Designing a minibinder against a bacterial protein-tyrosine-phosphatase

The site on this bacterial protein-tyrosine-phosphatase posed a problem of mixed chemistry. Leucines lay among acidic and basic residues on helices and adjoining loops, so a binder had to cover nonpolar surface without stranding the nearby charges. All structures and changes in binding described here were computed, and none was checked by experiment.

Target sequence: MNKRELPYRSVLFVCDVNTCRSQMAEAIFKKMLKDRHVDTEIEVNSGGIAPHARNGALVSLDARLSLKEEGIVLDDQKSSLDLKRRPEFIARADLLITMTGQQKEWIGSYPEARGKELCTLKEFVGGNGDIEDPSGKGDEIYRQGKEEIKRCLDLAIAKILKYNA

Starting binder, 79 residues: SNVDVQAMTREELERLAEDTVRRLIKEIPEERGYLEKLKAKLIRLLKSKDPGIVDIAKREIRALWLKANRLEAEAAAAQ

Backbone model:
């Protein structure tokens, strides 16, 4: 297997409040990196950027159940990060991936994001549009949201690692 | 303090979930509808044949209990 110099060393996944979409993205992406034995090469974090984001909110039950389908069990105290109060997490990332265009606009207004690659997850993998918040819409909508994130992350990790398939 | 959700029976966990949700509704009454649905879901998950799902439900009940403790302590400190 040929490895190249990695284009990104620190990836930040962003959603509104960091209890659902970005937590699932972080956890799934970390597992993908670990399965490929490159998890020590790429730092992965997540955070919330919406006005009502706060530190210390627990990861939602539906996110935890969805992650179990992927073989992932988060620590029961895993909690949200409010990027508005912790902009150093924006500063240390070299790739900022949001779930929606609104989040991209919010985080893009921070000086810490200047000059960094910033896109929605769908844009990063050659698509467009948002990954909608599945919260409160029932188990099937939640499962579909997780599957969409996973499909995008499969493409994203291939792009980041530049594997010869 | 702490509760040991791994040592509790299903019936004890159901009572803990019911009590904890009642306490949370008192502290954040605007979330009553969500909290009632969450309680019902946790009770269903405790009956799952998949031990991993039961474990997730147990851990969520403990997390809610800790949240209720924290909100009650904050409310007491504000008085």
């Amino acid at each position: 297997m040929n490895k190249r110099e990695l284009p990104y060393r620190s990836v930040l996944f962003v959603c509104d409040v960091n209890t659902c979409r970005s937590q699932m993205a972080e956890a799934i992406f970390k597992k993908m990196l670990k399965d490929r034995h490159v998890d020590t090469e790429i730092e992965v974090n997540s955070g919330g950027i919406a006005p009502h984001a706060r530190n210390g909110a627990l990861v939602s039950l539906d996110a935890r159940l969805s992650l179990k389908e992927e073989g992932i069990v988060l620590d029961d105290q895993k909690s949200s990060l409010d990027l508005k109060r912790r902009p150093e997490f924006i500063a240390r990332a070299d790739l900022l991936i949001t779930m929606t265009g609104q989040q991209k606009e919010w985080i893009g207004s921070y000086p810490e994001a200047r000059g960094k690659e910033l896109c929605t997850l769908k844009e990063f993998v050659g698509g467009n549009g948002d990954i909608e918040d599945p919260s409160g819409k029932g188990d099937e909508i939640y499962r579909q949201g997780k599957e969409e994130i996973k499909r995008c992350l499969d493409l994203a990790i291939a792009k980041i690692l530049k594997y010869n398939a | 303090s702490n509760v040991d959700v791994q040592a509790m029976t299903r019936e004890e966990l159901e009572r803990l979930a019911e009590d904890t949700v009642r306490r949370l509704i008192k502290e954040i009454p605007e979330e009553r509808g969500y909290l009632e649905k969450l309680k019902a879901k946790l009770i269903r998950l405790l009956k799952s044949k998949d031990p991993g799902i039961v474990d997730i439900a147990k851990r969520e009940i403990r997390a809610l209990w800790l949240k209720a403790n924290r909100l009650e302590a904050e409310a007491a400190a504000a008085q």

In the starting model, helix 2 of the binder gathered around the target's Leu61, while helix 3 and the preceding loop reached its Arg64, Leu65, Lys68 and Asp76. Each candidate was made from the best design so far, called the reference, and compared with it. Mutations always refer to the binder.

Candidate 1. Y34F removed the hydroxyl from Tyr34, a helix 2 residue with no lasting contact with the target. Carrying Y34F, the binder was predicted to bind much like the reference, which was retained. Phe34 also stayed clear of the target, so the hydroxyl probably had no interfacial role.

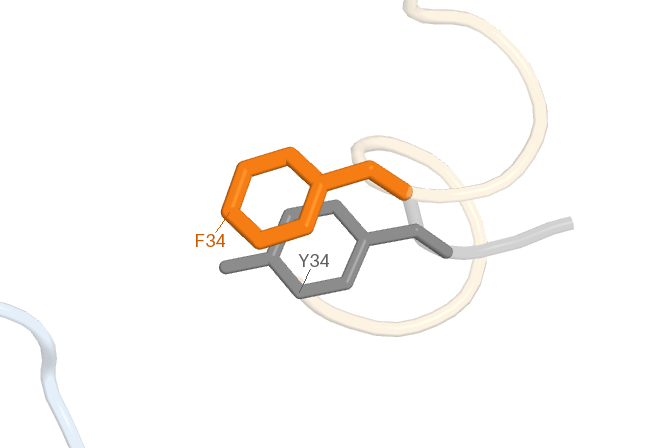
Y34F, with no target residue near enough to draw; close-ups show the old side chain in gray, the new one in orange and target residues in blue. Throughout, dashed lines are the polar contacts of just the one model drawn; some don't hold up in repeat predictions, and the text doesn't count them.

Candidate 2. I56V shortened Ile56, which lay on helix 3 against the target's Arg64, Leu65 and Lys68. With this mutation in place, modelled binding was about as tight as before, and the reference stood. Val56 lost Arg64 but held Leu65 and Lys68, while the binder's Arg59 picked up the target's Val73. A smaller branched side chain apparently sufficed.

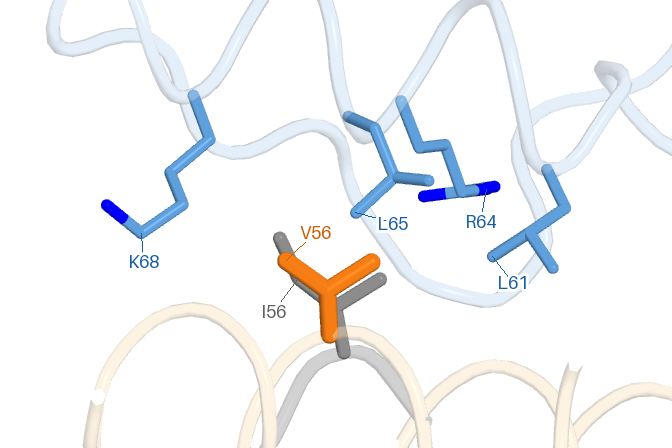
I56V beside the target's Leu61, Arg64, Leu65 and Lys68.

Candidate 3. E60I replaced Glu60, an acidic helix 3 residue resting against the target's Leu61. The mutation rendered the binder stickier in the prediction, and this candidate became the reference. Ile60 leaned on the target's Arg64. The gain plausibly came from removing a carboxylate from beside a leucine and offering hydrocarbon to the aliphatic stem of the arginine.

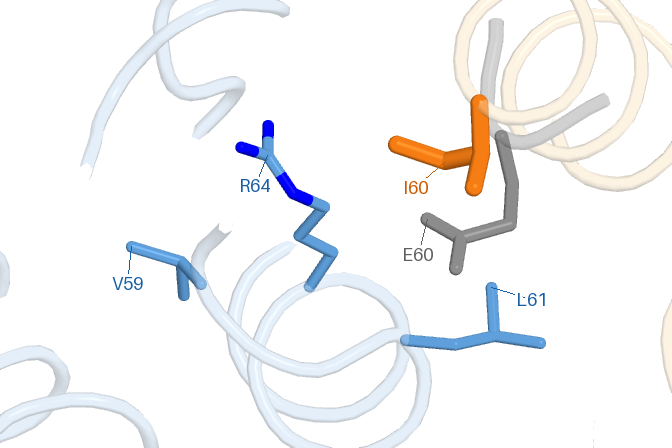
E60I with the target's Val59, Leu61 and Arg64.

Candidate 4. I56A cut Ile56, now touching the target's Leu65 and Lys68, back to a methyl group. Carrying I56A, the binder was predicted to bind far worse than the reference, and the mutation was dropped. The complex could not be modelled reliably, leaving its contacts unknown. Since valine had been tolerated, alanine probably fell below the bulk needed here.

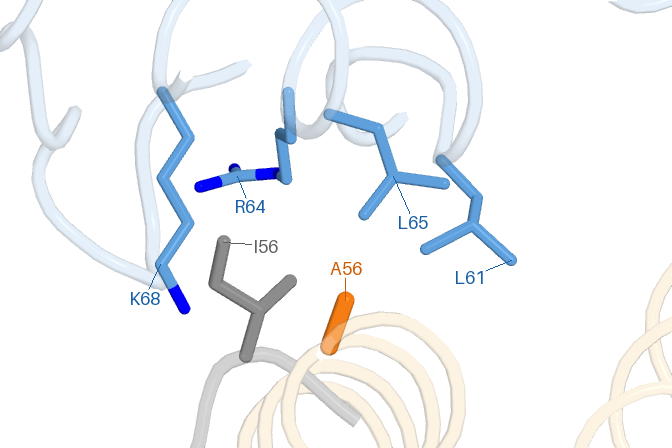
I56A near the target's Leu61, Arg64, Leu65 and Lys68.

Candidate 5. L64V altered the binder's Leu64, on helix 3, which only grazed the target's Leu58. Once valine was introduced, the binder was expected to hold the target far more loosely, so leucine stayed. No trustworthy binding arrangement emerged, and so faint an original contact did not explain the loss. Valine suits helices less well than leucine and may have disturbed the binder's own structure.

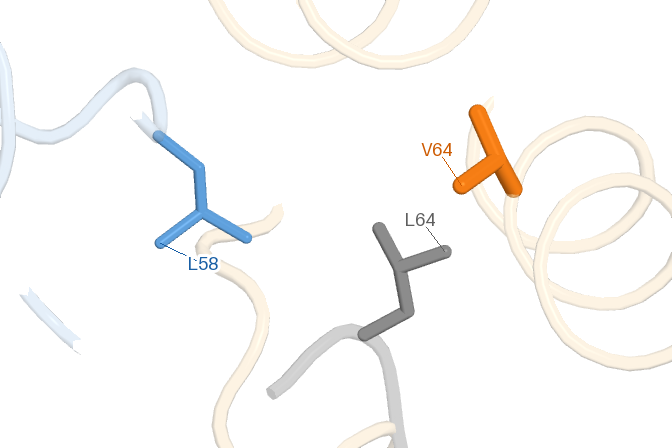
L64V, laid onto the earlier design's pose, with the target's Leu58.

Candidate 6. A63M lengthened Ala63, a helix 3 residue just within reach of the target's Leu58, Asp76 and Gln77. The mutation raised the predicted affinity and was carried into a new reference. Met63 settled against Leu58, Arg64 and Asp76, and the binder's Ile56 regained Arg64. The long, flexible side chain seemed to fill space that alanine had left empty.

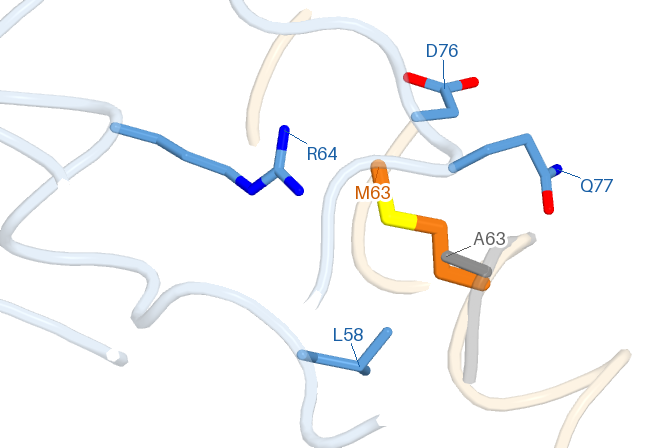
A63M among the target's Leu58, Arg64, Asp76 and Gln77.

Candidate 7. D50N+R59A neutralized two charges. Asp50, in the loop before helix 3, formed a salt bridge with the target's Lys68, and Arg59, on that helix, lay against and paired with its Asp76. Carrying both mutations, the binder was computed to bind far worse, and the pair was rejected. Neither new residue kept hold of the target, and the binder docked differently. The salt bridges may have helped fix its orientation, although their separate contributions could not be resolved.

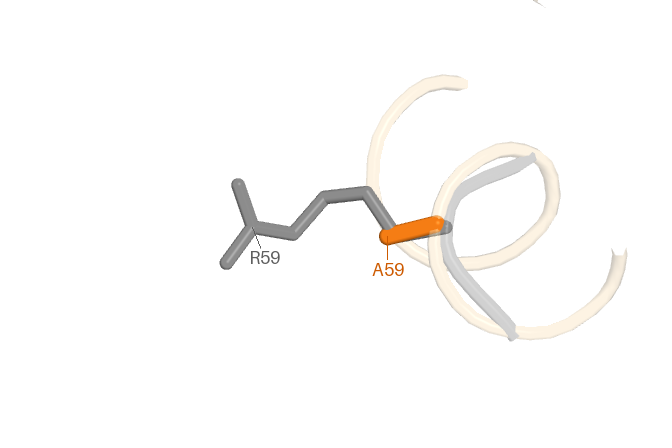
R59A, with the old binder laid onto the new pose and no target residue near enough to draw.

Candidate 8. G52D added a carboxylate at Gly52 of helix 3, which brushed the target's Lys68. With aspartate installed, modelled binding was looser, and glycine was kept. Asp52 pressed against Lys68 without forming a salt bridge, and the binder's Ile56 lost the target's Arg64. The added side chain may have displaced the helix without earning a charge pair in return.

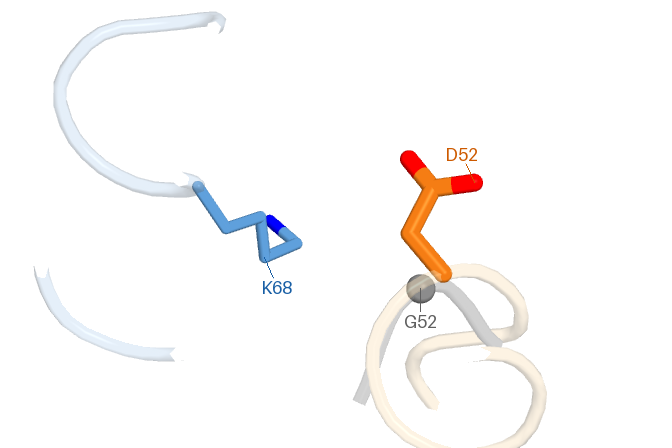
G52D next to the target's Lys68.

Candidate 9. L38I moved the branch point of Leu38, one of the helix 2 residues covering the target's Leu61. The mutation made the binder less sticky in the prediction and was discarded. Ile38 still met Leu61, so the contacts offered no explanation. Branching nearer the backbone may have fitted less comfortably.

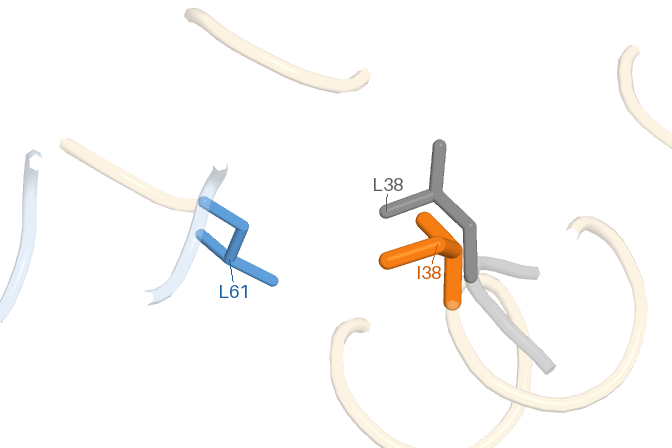
L38I against the target's Leu61.

Candidate 10. R44K+D50Q changed Arg44, on helix 2 and without a persistent target partner, together with Asp50, the partner of the target's Lys68. Carrying this pair, the binder was predicted to bind far worse than the reference, which remained in place. Neither replacement engaged the target, and the binder's Ile53 also lost Lys68. As in candidate 7, a large predicted loss accompanied removal of the charge at position 50, which implicated the salt bridge without isolating it.

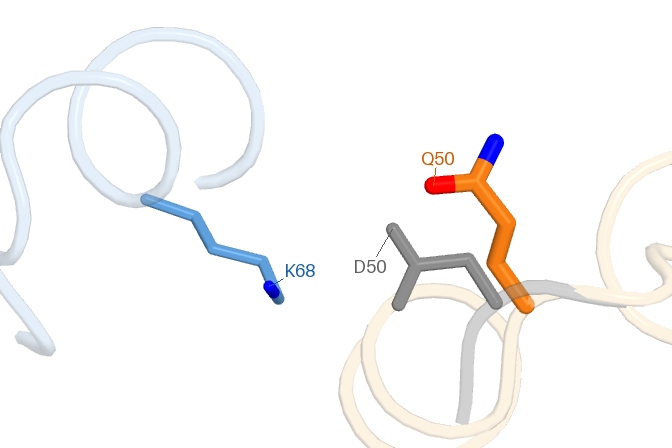
D50Q with the target's Lys68.

Candidate 11. K41S shortened Lys41 of helix 2, which lay along the target's Leu61 and formed salt bridges with its Asp62 and Asp139. Once serine was substituted, the expected grip on the target was far weaker, and lysine was retained. Ser41 scarcely reached Leu61, and the salt bridges vanished. The binder's Leu42 also lost Leu61, while its Lys67 came near the like-charged Arg54 of the target. Lysine had apparently served twice, covering the leucine with its stem and pairing with the acids at its tip.

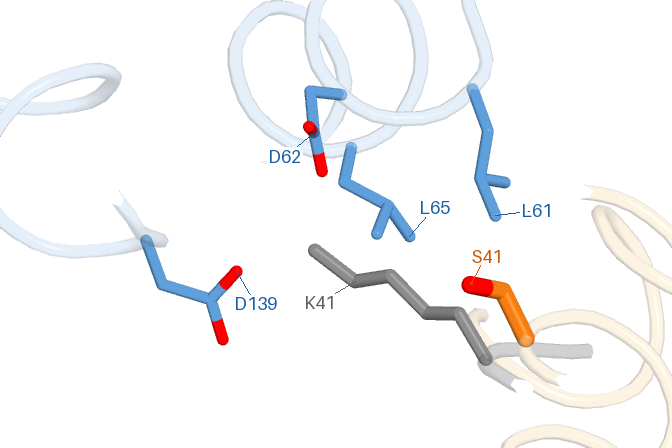
K41S with the target's Leu61, Asp62, Leu65 and Asp139.

Candidate 12. I60Y+M63L revisited helix 3, where Ile60 touched the target's Leu61 and Arg64, and Met63 its Leu58, Arg64 and Asp76. Together the mutations strengthened predicted binding, and both entered the reference. Tyr60 spread across Leu58, Ser60, Leu61 and Arg64 of the target and hydrogen-bonded to the backbone of its Val59. Leu63 kept Leu58 and Asp76 but released Arg64. A broad ring with a polar tip plausibly suited this mixed surface, though the gain could be assigned only to the pair.

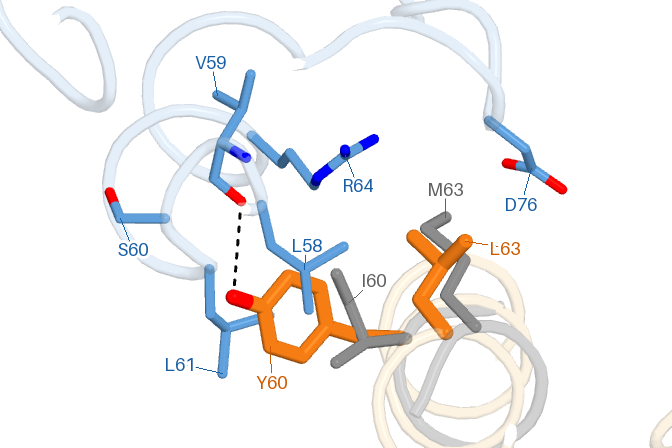
I60Y+M63L with the target's Leu58, Val59, Ser60, Leu61, Arg64 and Asp76.

Candidate 13. D55T+L63M replaced Asp55, a helix 3 residue off the interface, and Leu63, which touched the target's Leu58 and Asp76. Carrying both, the binder was predicted to bind like the reference, and neither was adopted. Thr55 found no partner. Met63 recovered the target's Arg64 as the binder's Ile56 lost it, and the binder's Lys67 gained Leu58. Position 63 thus seemed to accept either leucine or methionine.

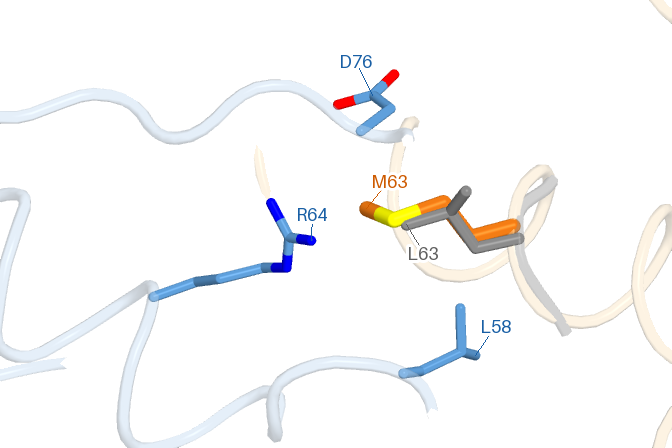
L63M beside the target's Leu58, Arg64 and Asp76.

Candidate 14. E31R reversed the charge of Glu31, a loop residue that did not consistently reach the target. After the exchange, computed binding was about as tight as before, leaving the reference unchanged. Arg31 was likewise unengaged, which probably explained why its charge mattered little.

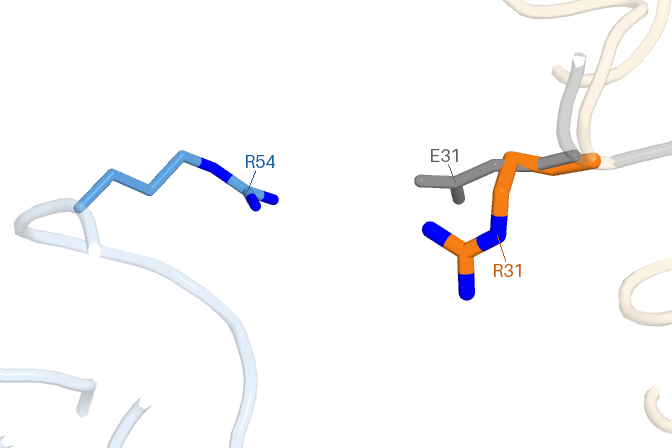
E31R and the target's Arg54.

Candidate 15. I56S+K67R altered two helix 3 residues: Ile56, against the target's Arg64, Leu65 and Lys68, and Lys67, near its Arg54. The pair lowered the predicted affinity and was set aside. Ser56 only skimmed Leu61, Leu65 and Lys68. The binder's Leu45 lost Leu65, and its Asp50 and Ile53 lost Lys68. Arg67 touched Leu58 but remained near the like charge of Arg54, which gained a salt bridge with the binder's Glu31. Lost nonpolar bulk at position 56 would agree with candidate 4, but the two mutations were not separated.

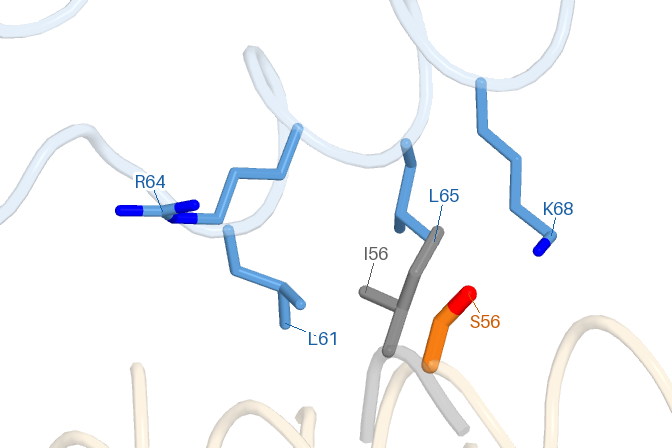
I56S with the target's Leu61, Arg64, Leu65 and Lys68.

Candidate 16. L45V trimmed Leu45, which spanned the target's Leu61 and Leu65 from helix 2. Carrying L45V, the binder was expected to bind about as well as the reference, which was kept. Val45 retained only Leu65, while the binder's Ile53 lost Lys68 and its Ile56 lost Arg64. These particular contacts were apparently dispensable.

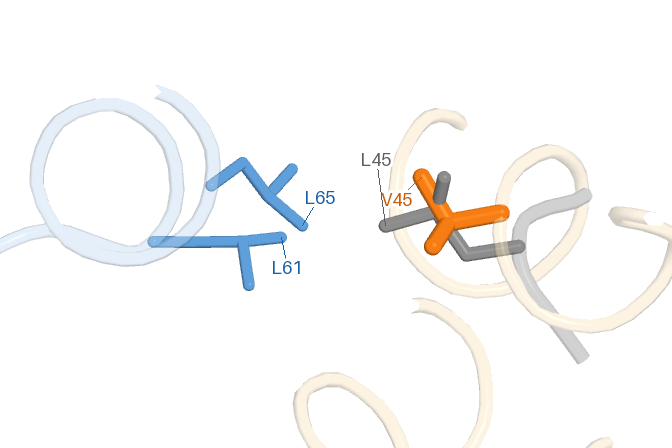
L45V near the target's Leu61 and Leu65.

Candidate 17. L38F put an aromatic ring in place of Leu38, beside the target's Leu61. With phenylalanine there, modelled binding was looser, and leucine was retained. Phe38 still touched Leu61, so the contacts again left the result unexplained. Taken with L38I, it suggested that shape mattered here as well as hydrophobicity.

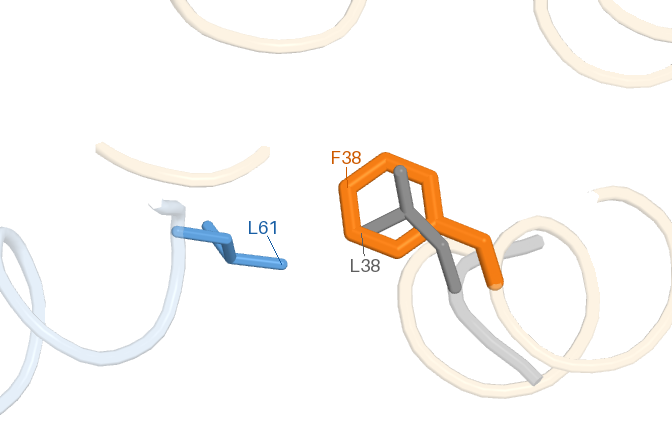
L38F against the target's Leu61.

The best design was candidate 12, which differed from the start by E60Y+A63L. It was predicted to bind far better than the starting binder, and its interface was modelled with confidence.

Final binder: SNVDVQAMTREELERLAEDTVRRLIKEIPEERGYLEKLKAKLIRLLKSKDPGIVDIAKRYIRLLWLKANRLEAEAAAAQ

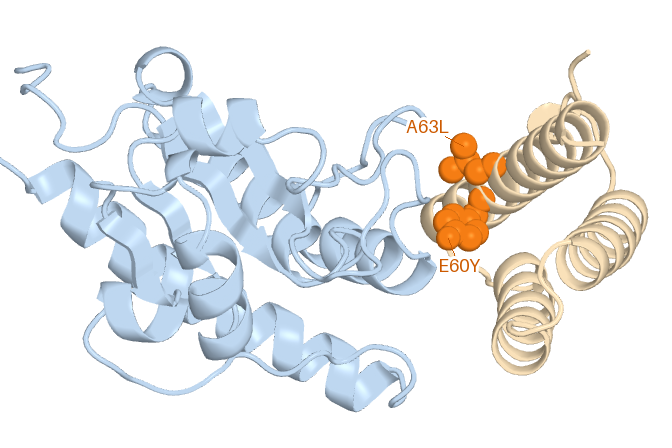
The whole final complex, with the target in pale blue, the binder in pale orange and the side chains that differ from the start as orange spheres.

For this target, the predictions favored a nonpolar center bordered by matched charges. The target's Leu61 was covered by the binder's Leu38, Lys41, Leu42 and Leu45, with leucine preferred at 38 and valine tolerated at 45. Position 56 needed a branched hydrophobe, isoleucine or valine, against the target's Leu65 and Lys68. Toward the target's Leu58, the favored arrangement was tyrosine at 60, reaching the loop backbone, with leucine or methionine at 63.

Among the charges, the clearest preference was for the binder's Lys41, opposite Asp62 and Asp139. Its Asp50 and Arg59, opposite Lys68 and Asp76, also appeared worth keeping, although neither was mutated alone. The predictions argued against glutamate at 60, aspartate at 52, very small side chains at 41, 56 or 63, and valine in place of the binder's Leu64.